# Side-chain substitutions in a minibinder against a tRNA-binding domain

The target was a tRNA-binding domain-containing protein, with the sequence: MSDANVPAEISWADFERVLIVAGTVTRVEAFPEARRPAWKVWVDFGPYGERKTSAQIVSLYRPEDLVGRQIVGVINFPEKQVGPFRSQFLLTGFHTDEGVVITTVERPVPNGSRLS

The starting design was a helical minibinder of 86 residues: SEEEIEELKKAIKILKAIIEMLEEIAKAIRKAIRELAKKQRENNSEEIKKEIQMARKMYNALNIAIFALMVMLEKAKEKLKKAKKQ

Predicted structure:
Amino acid sequence: MSDANVPAEISWADFERVLIVAGTVTRVEAFPEARRPAWKVWVDFGPYGERKTSAQIVSLYRPEDLVGRQIVGVINFPEKQVGPFRSQFLLTGFHTDEGVVITTVERPVPNGSRLS
Amino acid sequence: SEEEIEELKKAIKILKAIIEMLEEIAKAIRKAIRELAKKQRENNSEEIKKEIQMARKMYNALNIAIFALMVMLEKAKEKLKKAKKQ
């Protein structure tokens, strides 16, 4: 098995340019206009405000599994139009054969806590 | 038409009932998975691991089915709204 292709090294400054923040899911709705099953997800990022995104996490998560859960998002990407829906952040997770497994915090942190 | 409106109202009521029933089944499966996970942490077993895997597959498939019904429900609601406008 060959080694994975590792991108070029980054600086601490490069890492700090990515704003990675914990937030709490406040609202989940079906996204029927999406090409694949997706939830629309609203997240309270504390001082950074409420932001929304869509995520293909329907197989692993029901709305009640998501509402009230803390997640980890990247909030300083440009907004992206996905059909009629404007996605405002990246909900982080891991792709698996069963679907996307989202990230969380091991124990509660204030909304808006920055990952470093 | 009035007939179309009544048929849409019936369809919506039926879809809501089916979704609610399936959501209760999904909730029960999720609870079972949590209990199995507790047992696995206390007493690591290949048999319990297989049970968890099977239950997760059932849960995932049910989640997709419920989502499909939710889309059907939203479409029926939109049709009803249009039918009430003529």

The site combined a largely nonpolar patch, formed by target Ala30, Pro32, Pro37, Ala38, Trp39 and Val58, with a polar stretch running from Ser59 through Arg62 to Asp65. The binder's second helix placed Phe67, Met70 and Val71 on the patch and Asn63 against the polar stretch, while Glu23 and Arg30 of its first helix formed salt bridges with target Arg62 and Asp65, respectively.

No binder was made or assayed, and all structures and binding effects described here were computed. Each step modified the best design so far, termed the reference, and was judged against it.

## Glu23→Lys and Arg30→Thr

The Glu23→Lys, Arg30→Thr variant was predicted to bind the target more weakly. It could not be placed reliably on the target, so the explanation rests on the old contacts. Lysine would set a positive charge beside target Arg62, and threonine is too short and lacks the charge to replace the bridge to target Asp65. The starting design remained the reference.

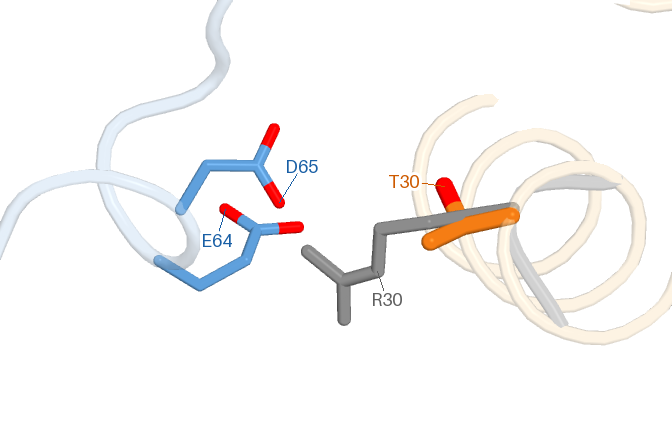
Arg30→Thr near target Glu64 and Asp65, with the variant laid onto the earlier pose, the old side chain in gray, the new one in orange and target residues in blue. The close-ups each come from a single predicted structure, whose polar contacts are dashed; a bond that most other predictions lack is treated as absent in the text.

## Asn60→Lys

Adding Asn60→Lys to the binder was expected to make little difference to binding. The asparagine had rested against target Ser59. The variant's pose was too uncertain to show what the longer, charged lysine did there, and the substitution was not retained.

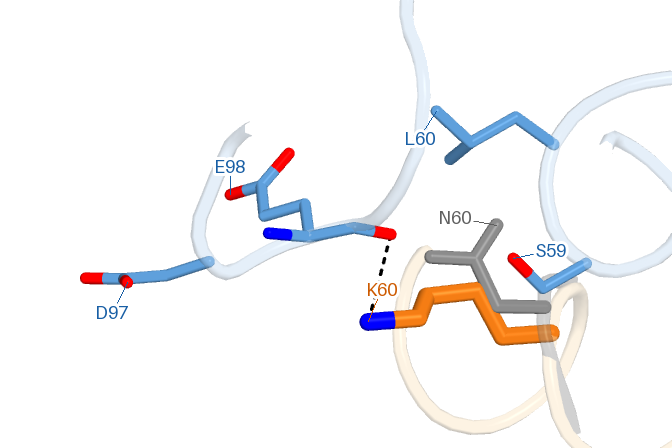
Asn60→Lys beside target Ser59, Leu60, Asp97 and Glu98.

## Asn63→Glu and Ile66→Leu

Introduced together, Asn63→Glu and Ile66→Leu lowered the predicted affinity. Both original residues had touched target Arg62, and Asn63 had also hydrogen-bonded to the backbone of target Ser59. Glutamate lacks the amide's hydrogen-bond donor, and leucine branches differently from isoleucine. Either could have mattered, but no dependable pose emerged, and both were discarded.

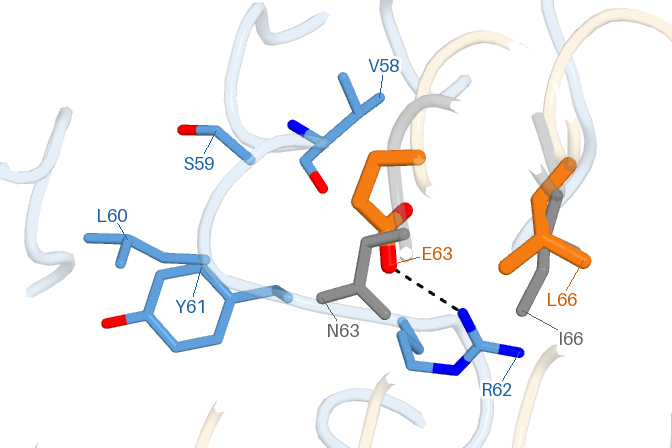
Asn63→Glu and Ile66→Leu along target Val58 to Arg62.

## Asn60→Phe and Val71→Met

All told, the Asn60→Phe, Val71→Met variant bound more weakly in the calculations. Larger nonpolar side chains replaced those that had met target Ser59 and Pro32, respectively. They may have fitted poorly, although the uncertain pose left this unresolved. The reference was unchanged.

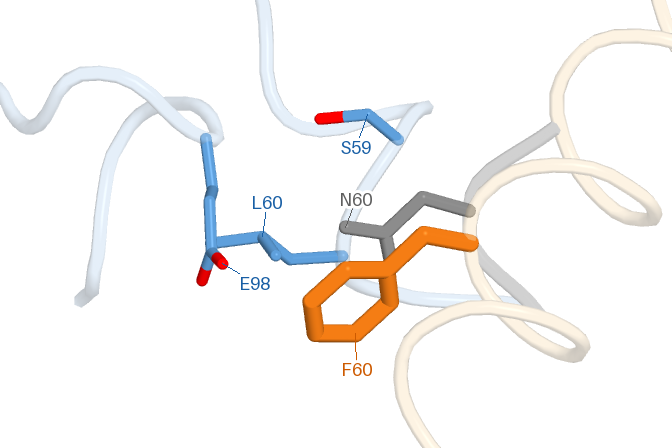
Asn60→Phe near target Ser59, Leu60 and Glu98.

## Arg30→His and Ile66→Gln

Adding Arg30→His and Ile66→Gln was predicted to weaken binding. Histidine, short and mostly neutral, was unlikely to preserve the salt bridge to target Asp65, while glutamine made the contact with target Arg62 more polar. These remained inferences, since the variant had no trustworthy placement, and the pair was dropped.

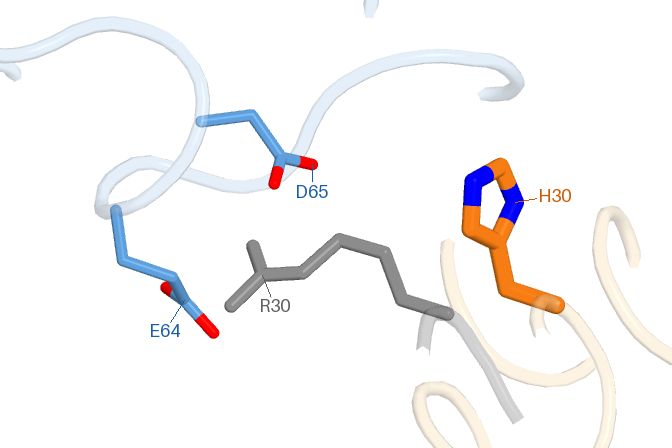
Arg30→His near target Glu64 and Asp65.

## Asn60→Arg

Introduced into the binder, Asn60→Arg improved the computed affinity. The arginine kept the contact with target Ser59, extended to Leu60 and formed a salt bridge with Glu98; binder Ile64 also gained a contact with target Pro37. Because lysine had brought no benefit here, arginine's reach and broad guanidinium group probably mattered beyond charge alone. This variant became the reference.

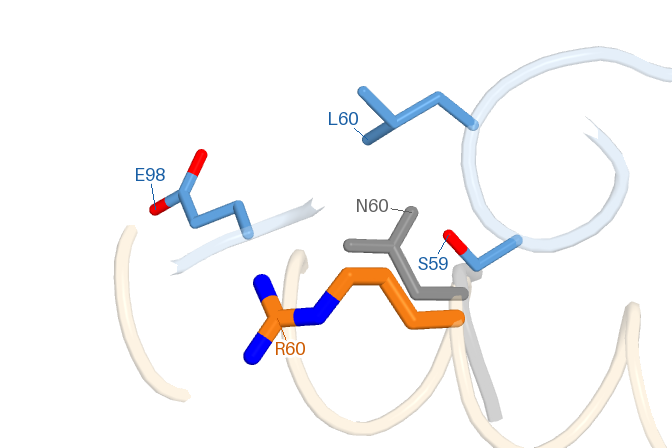
Asn60→Arg with target Ser59, Leu60 and Glu98.

## Ile64→His and Phe67→Tyr

The Ile64→His, Phe67→Tyr variant was predicted to bind far more strongly. Tyrosine preserved the ring's contacts with target Ala30, Pro37, Ala38, Trp39 and Val58, and added hydrogen bonds to the backbone of Phe31 and Ala38. Histidine stayed against target Val58 and Ser59 but lost Pro37. At target Arg62, binder Asn63 gained a hydrogen bond and binder Glu23 lost its salt bridge.

A hydroxyl satisfying backbone groups beside a well-seated ring offered an attractive explanation, although the substitutions were not tested separately. Both were carried forward.

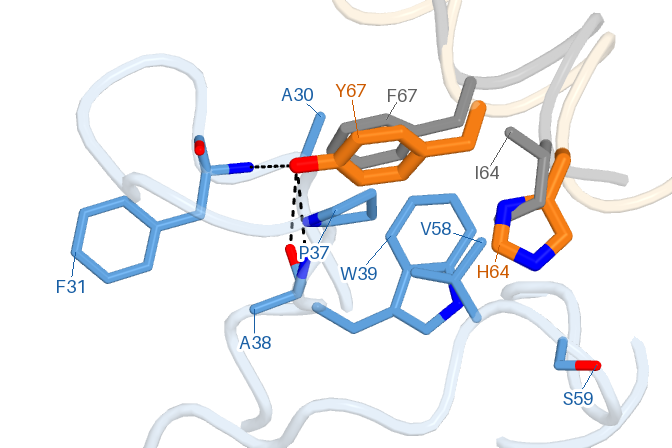
Phe67→Tyr and Ile64→His among target Ala30, Phe31, Pro37, Ala38, Trp39, Val58 and Ser59.

## Tyr67→His and Glu74→Arg

Adding Tyr67→His and Glu74→Arg made predicted binding much weaker, and the pose became unreliable. The smaller, more polar histidine would presumably fill the nonpolar patch less well and fall short of the backbone groups reached by tyrosine. Replacing Glu74, which had lain against target Pro32, may also have contributed. Neither substitution was kept.

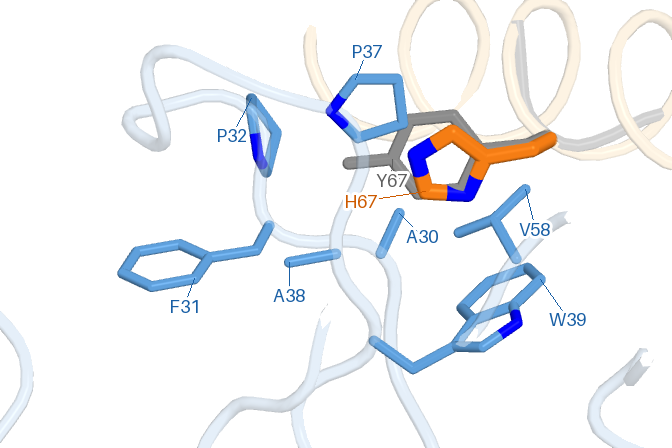
Tyr67→His, laid onto the earlier pose, near target Phe31, Pro37, Ala38, Trp39 and Val58.

## Arg56→Lys

Introduced alone, Arg56→Lys left the computed affinity essentially unchanged. The arginine had only grazed target Glu98, whereas the lysine formed a salt bridge with it. Binder Arg60 already paired with that carboxylate, so another partner may have added little, and binder Glu23 now lay near the like-charged target Glu64. The reference stood.

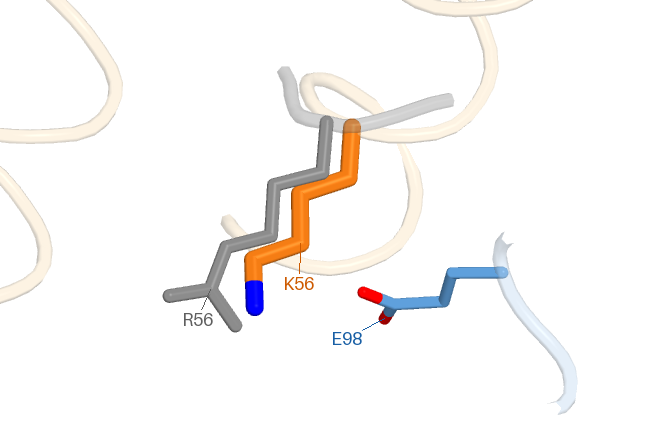
Arg56→Lys beside target Glu98.

## Met70→Tyr

The Met70→Tyr variant bound the target more strongly in the model. Methionine had contacted target Trp39; tyrosine lay against both Trp39 and Pro63, plausibly because a flat ring suits indole and proline surfaces. Binder Glu23 regained its salt bridge with target Arg62, though it also came close to the negatively charged target Glu64. Tyr70 joined the reference.

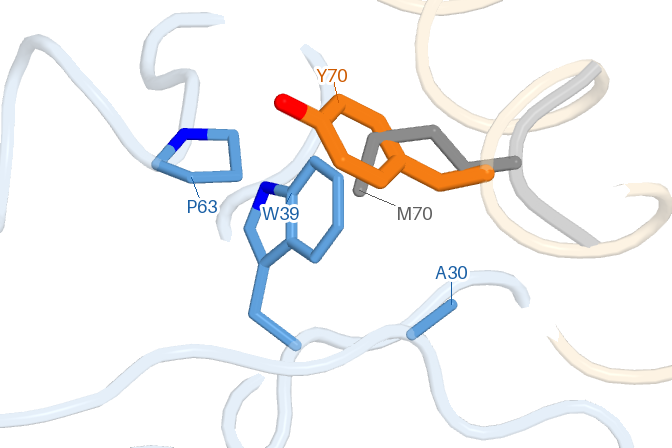
Met70→Tyr near target Ala30, Trp39 and Pro63.

## Glu23→Ser and Lys75→Arg

Adding Glu23→Ser and Lys75→Arg was predicted to tighten binding. Serine gave up the salt bridge with target Arg62 but replaced a repulsion from target Glu64 with a hydrogen bond. Position 75 only brushed target Pro32, before and after. Elsewhere, binder Arg56 gained a salt bridge to target Glu98, and binder Lys27 lost one to target Glu64. Relief of repulsion was a possible cause, but was not isolated. Both substitutions were retained.

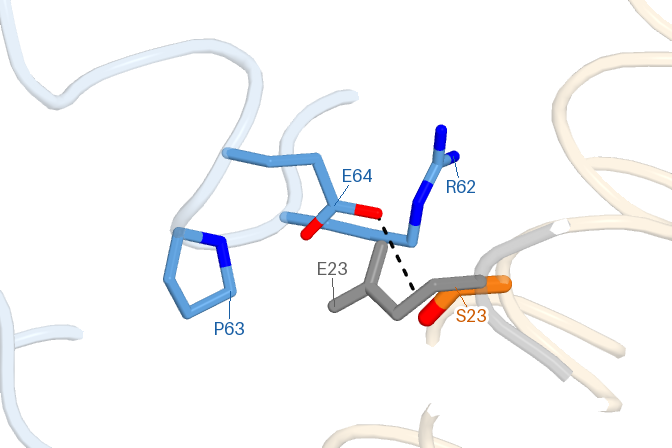
Glu23→Ser beside target Arg62, Pro63 and Glu64.

## Arg56→Lys and Tyr70→Phe

Together, Arg56→Lys and Tyr70→Phe gave a predicted affinity close to that of the reference. Phenylalanine kept the contacts with target Trp39 and Pro63, suggesting that position 70 relied on its ring more than its hydroxyl. Lys56 maintained a salt bridge to target Glu98, while binder Arg60 lost its own. The pair was not adopted.

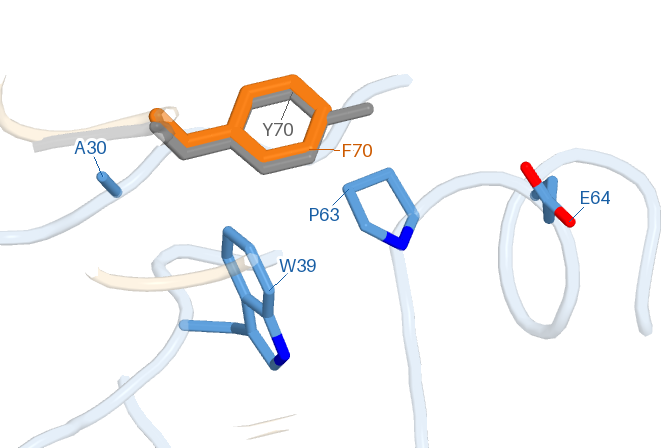
Tyr70→Phe near target Ala30, Trp39, Pro63 and Glu64.

## Lys27→Asp

All told, the Lys27→Asp variant was predicted to bind no differently. Lysine had made only marginal contact with target Arg62 and Glu64, and aspartate formed a salt bridge with Arg62. An exposed ion pair may recover little more than the cost of displacing water from its charges. Lys27 stayed in the reference.

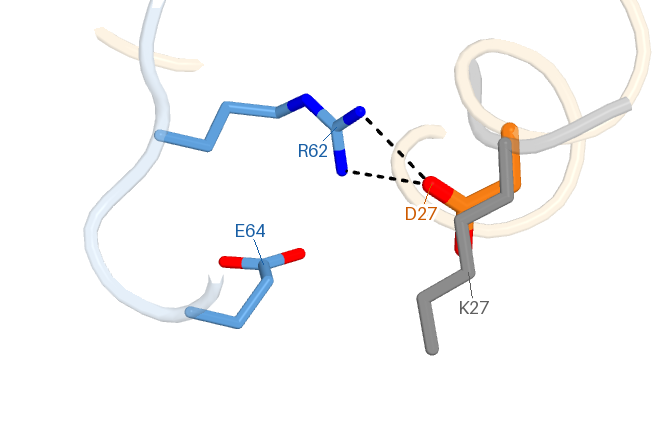
Lys27→Asp near target Arg62 and Glu64.

## Tyr67→Ile

Adding Tyr67→Ile was expected to make binding far weaker. Isoleucine still touched target Pro37, Ala38, Trp39 and Val58, and reached Pro32, but lost Ala30 and the backbone hydrogen bonds. The binder shifted: its Arg30 met target Ser59, Leu60 and Glu98, and its Ser23 lost the hydrogen bond to target Glu64. This single substitution indicated that hydrophobicity alone could not replace the tyrosine, which was kept.

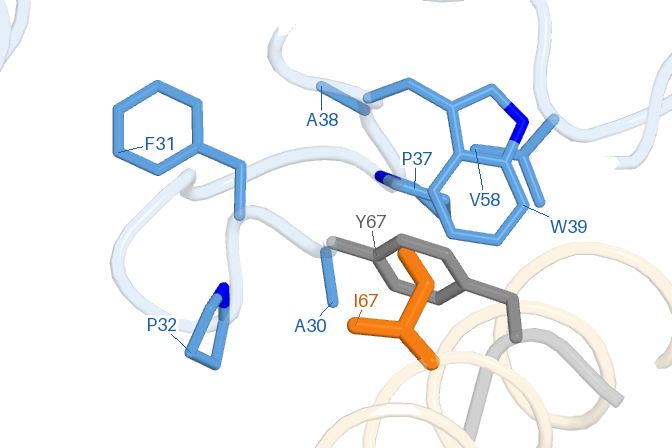
Tyr67→Ile among target Ala30, Phe31, Pro32, Pro37, Ala38, Trp39 and Val58.

## Ala26→Glu and Arg30→Lys

Introduced into the binder, Ala26→Glu and Arg30→Lys sharply reduced the computed affinity. Glutamate formed a salt bridge with target Arg62, against which the alanine had rested. Lysine made no lasting target contact, so the bridge to target Asp65 disappeared, as did the hydrogen bonds from binder Ser23 to target Glu64 and from binder Tyr59 to target Arg62.

The pair was rejected. Every replacement of Arg30 had now accompanied weaker predicted binding, though always alongside another substitution.

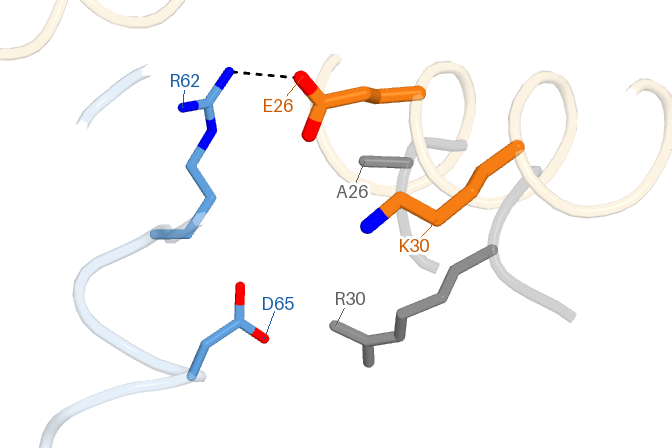
Arg30→Lys and Ala26→Glu near target Arg62 and Asp65.

## Tyr59→Glu and Glu78→Arg

The Tyr59→Glu, Glu78→Arg variant was predicted to bind more strongly. Glu59 replaced a hydrogen bond to target Arg62 with a salt bridge. Position 78, previously without a persistent contact, now lay against target Pro32 and paired with Glu33, despite the nearby positive charge of target Lys40. Binder Ser23 and His64 lost hydrogen bonds to target Glu64 and Ser59, respectively. Either new ion pair could have outweighed these losses, and both substitutions entered the reference.

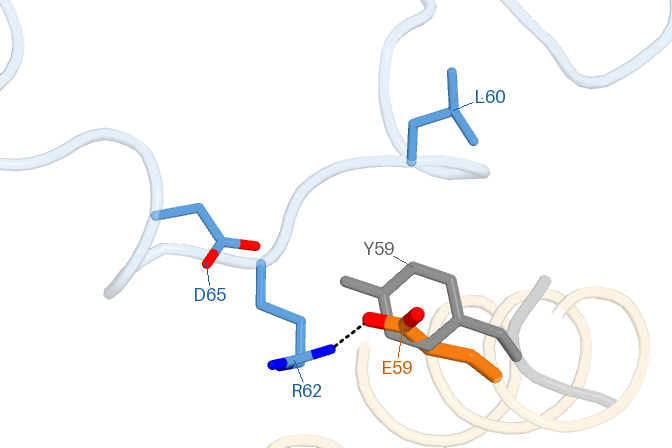
Tyr59→Glu near target Leu60, Arg62 and Asp65.

## Lys82→Glu

Adding Lys82→Glu made no appreciable difference to predicted binding. Neither side chain held a contact with the target, consistent with a position beyond the interface. The substitution was not retained.

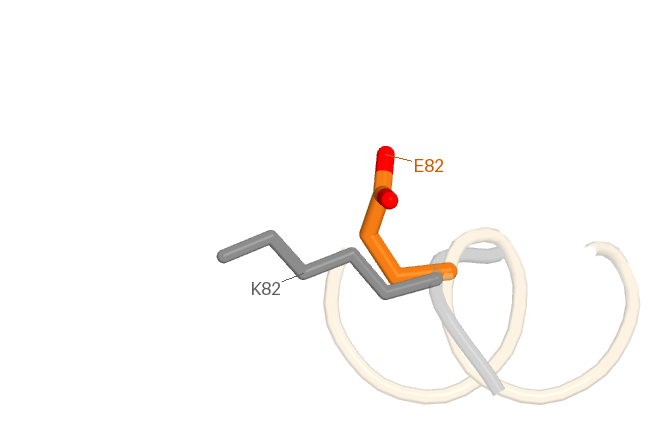
Lys82→Glu, with no target residue close enough to be drawn.

## The final design

The best design carried Glu23→Ser, Tyr59→Glu, Asn60→Arg, Ile64→His, Phe67→Tyr, Met70→Tyr, Lys75→Arg and Glu78→Arg. It was predicted to bind far more strongly than the starting design, with a confidently modelled interface.

Its sequence was: SEEEIEELKKAIKILKAIIEMLSEIAKAIRKAIRELAKKQRENNSEEIKKEIQMARKMERALNHAIYALYVMLERAKRKLKKAKKQ

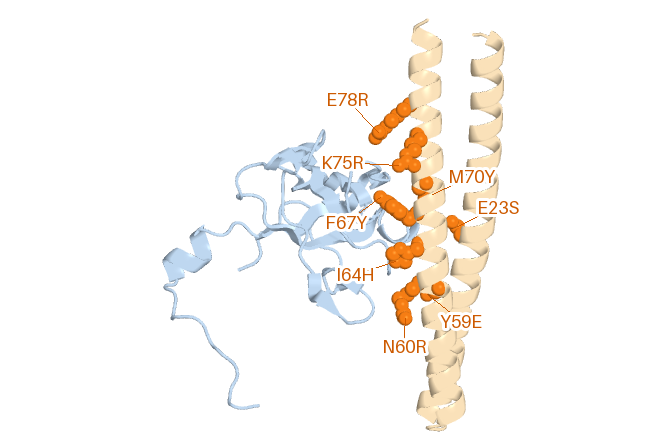
The final complex, with the target in pale blue, the binder in pale orange and side chains that differ from the start as orange spheres.

## What the predictions favored

The predictions favored an aromatic centre on the binder's second helix. Position 67 called for tyrosine, its ring on the patch around target Trp39 and its hydroxyl bonded to the backbone of Phe31 and Ala38. Position 70 suited a ring against target Trp39 and Pro63, with tyrosine and phenylalanine performing similarly. Alongside them, the best design kept Val71 on target Pro32, His64 on target Val58 and Ser59, and Asn63 hydrogen-bonded to target Ser59 and Arg62.

Around this centre, the calculations preferred complementary charges: binder Arg60 toward target Glu98 and, on the evidence of paired substitutions, Arg30 toward target Asp65, Glu59 toward target Arg62 and Arg78 toward target Glu33. Small neutral residues suited binder positions 23 and 26, though neither was varied alone.

The results argued against a smaller or aliphatic side chain at position 67 and, less conclusively, against replacing Arg30, even with lysine. Nor was a new salt bridge sufficient in itself, since those introduced at binder positions 27 and 56 left predicted binding about the same.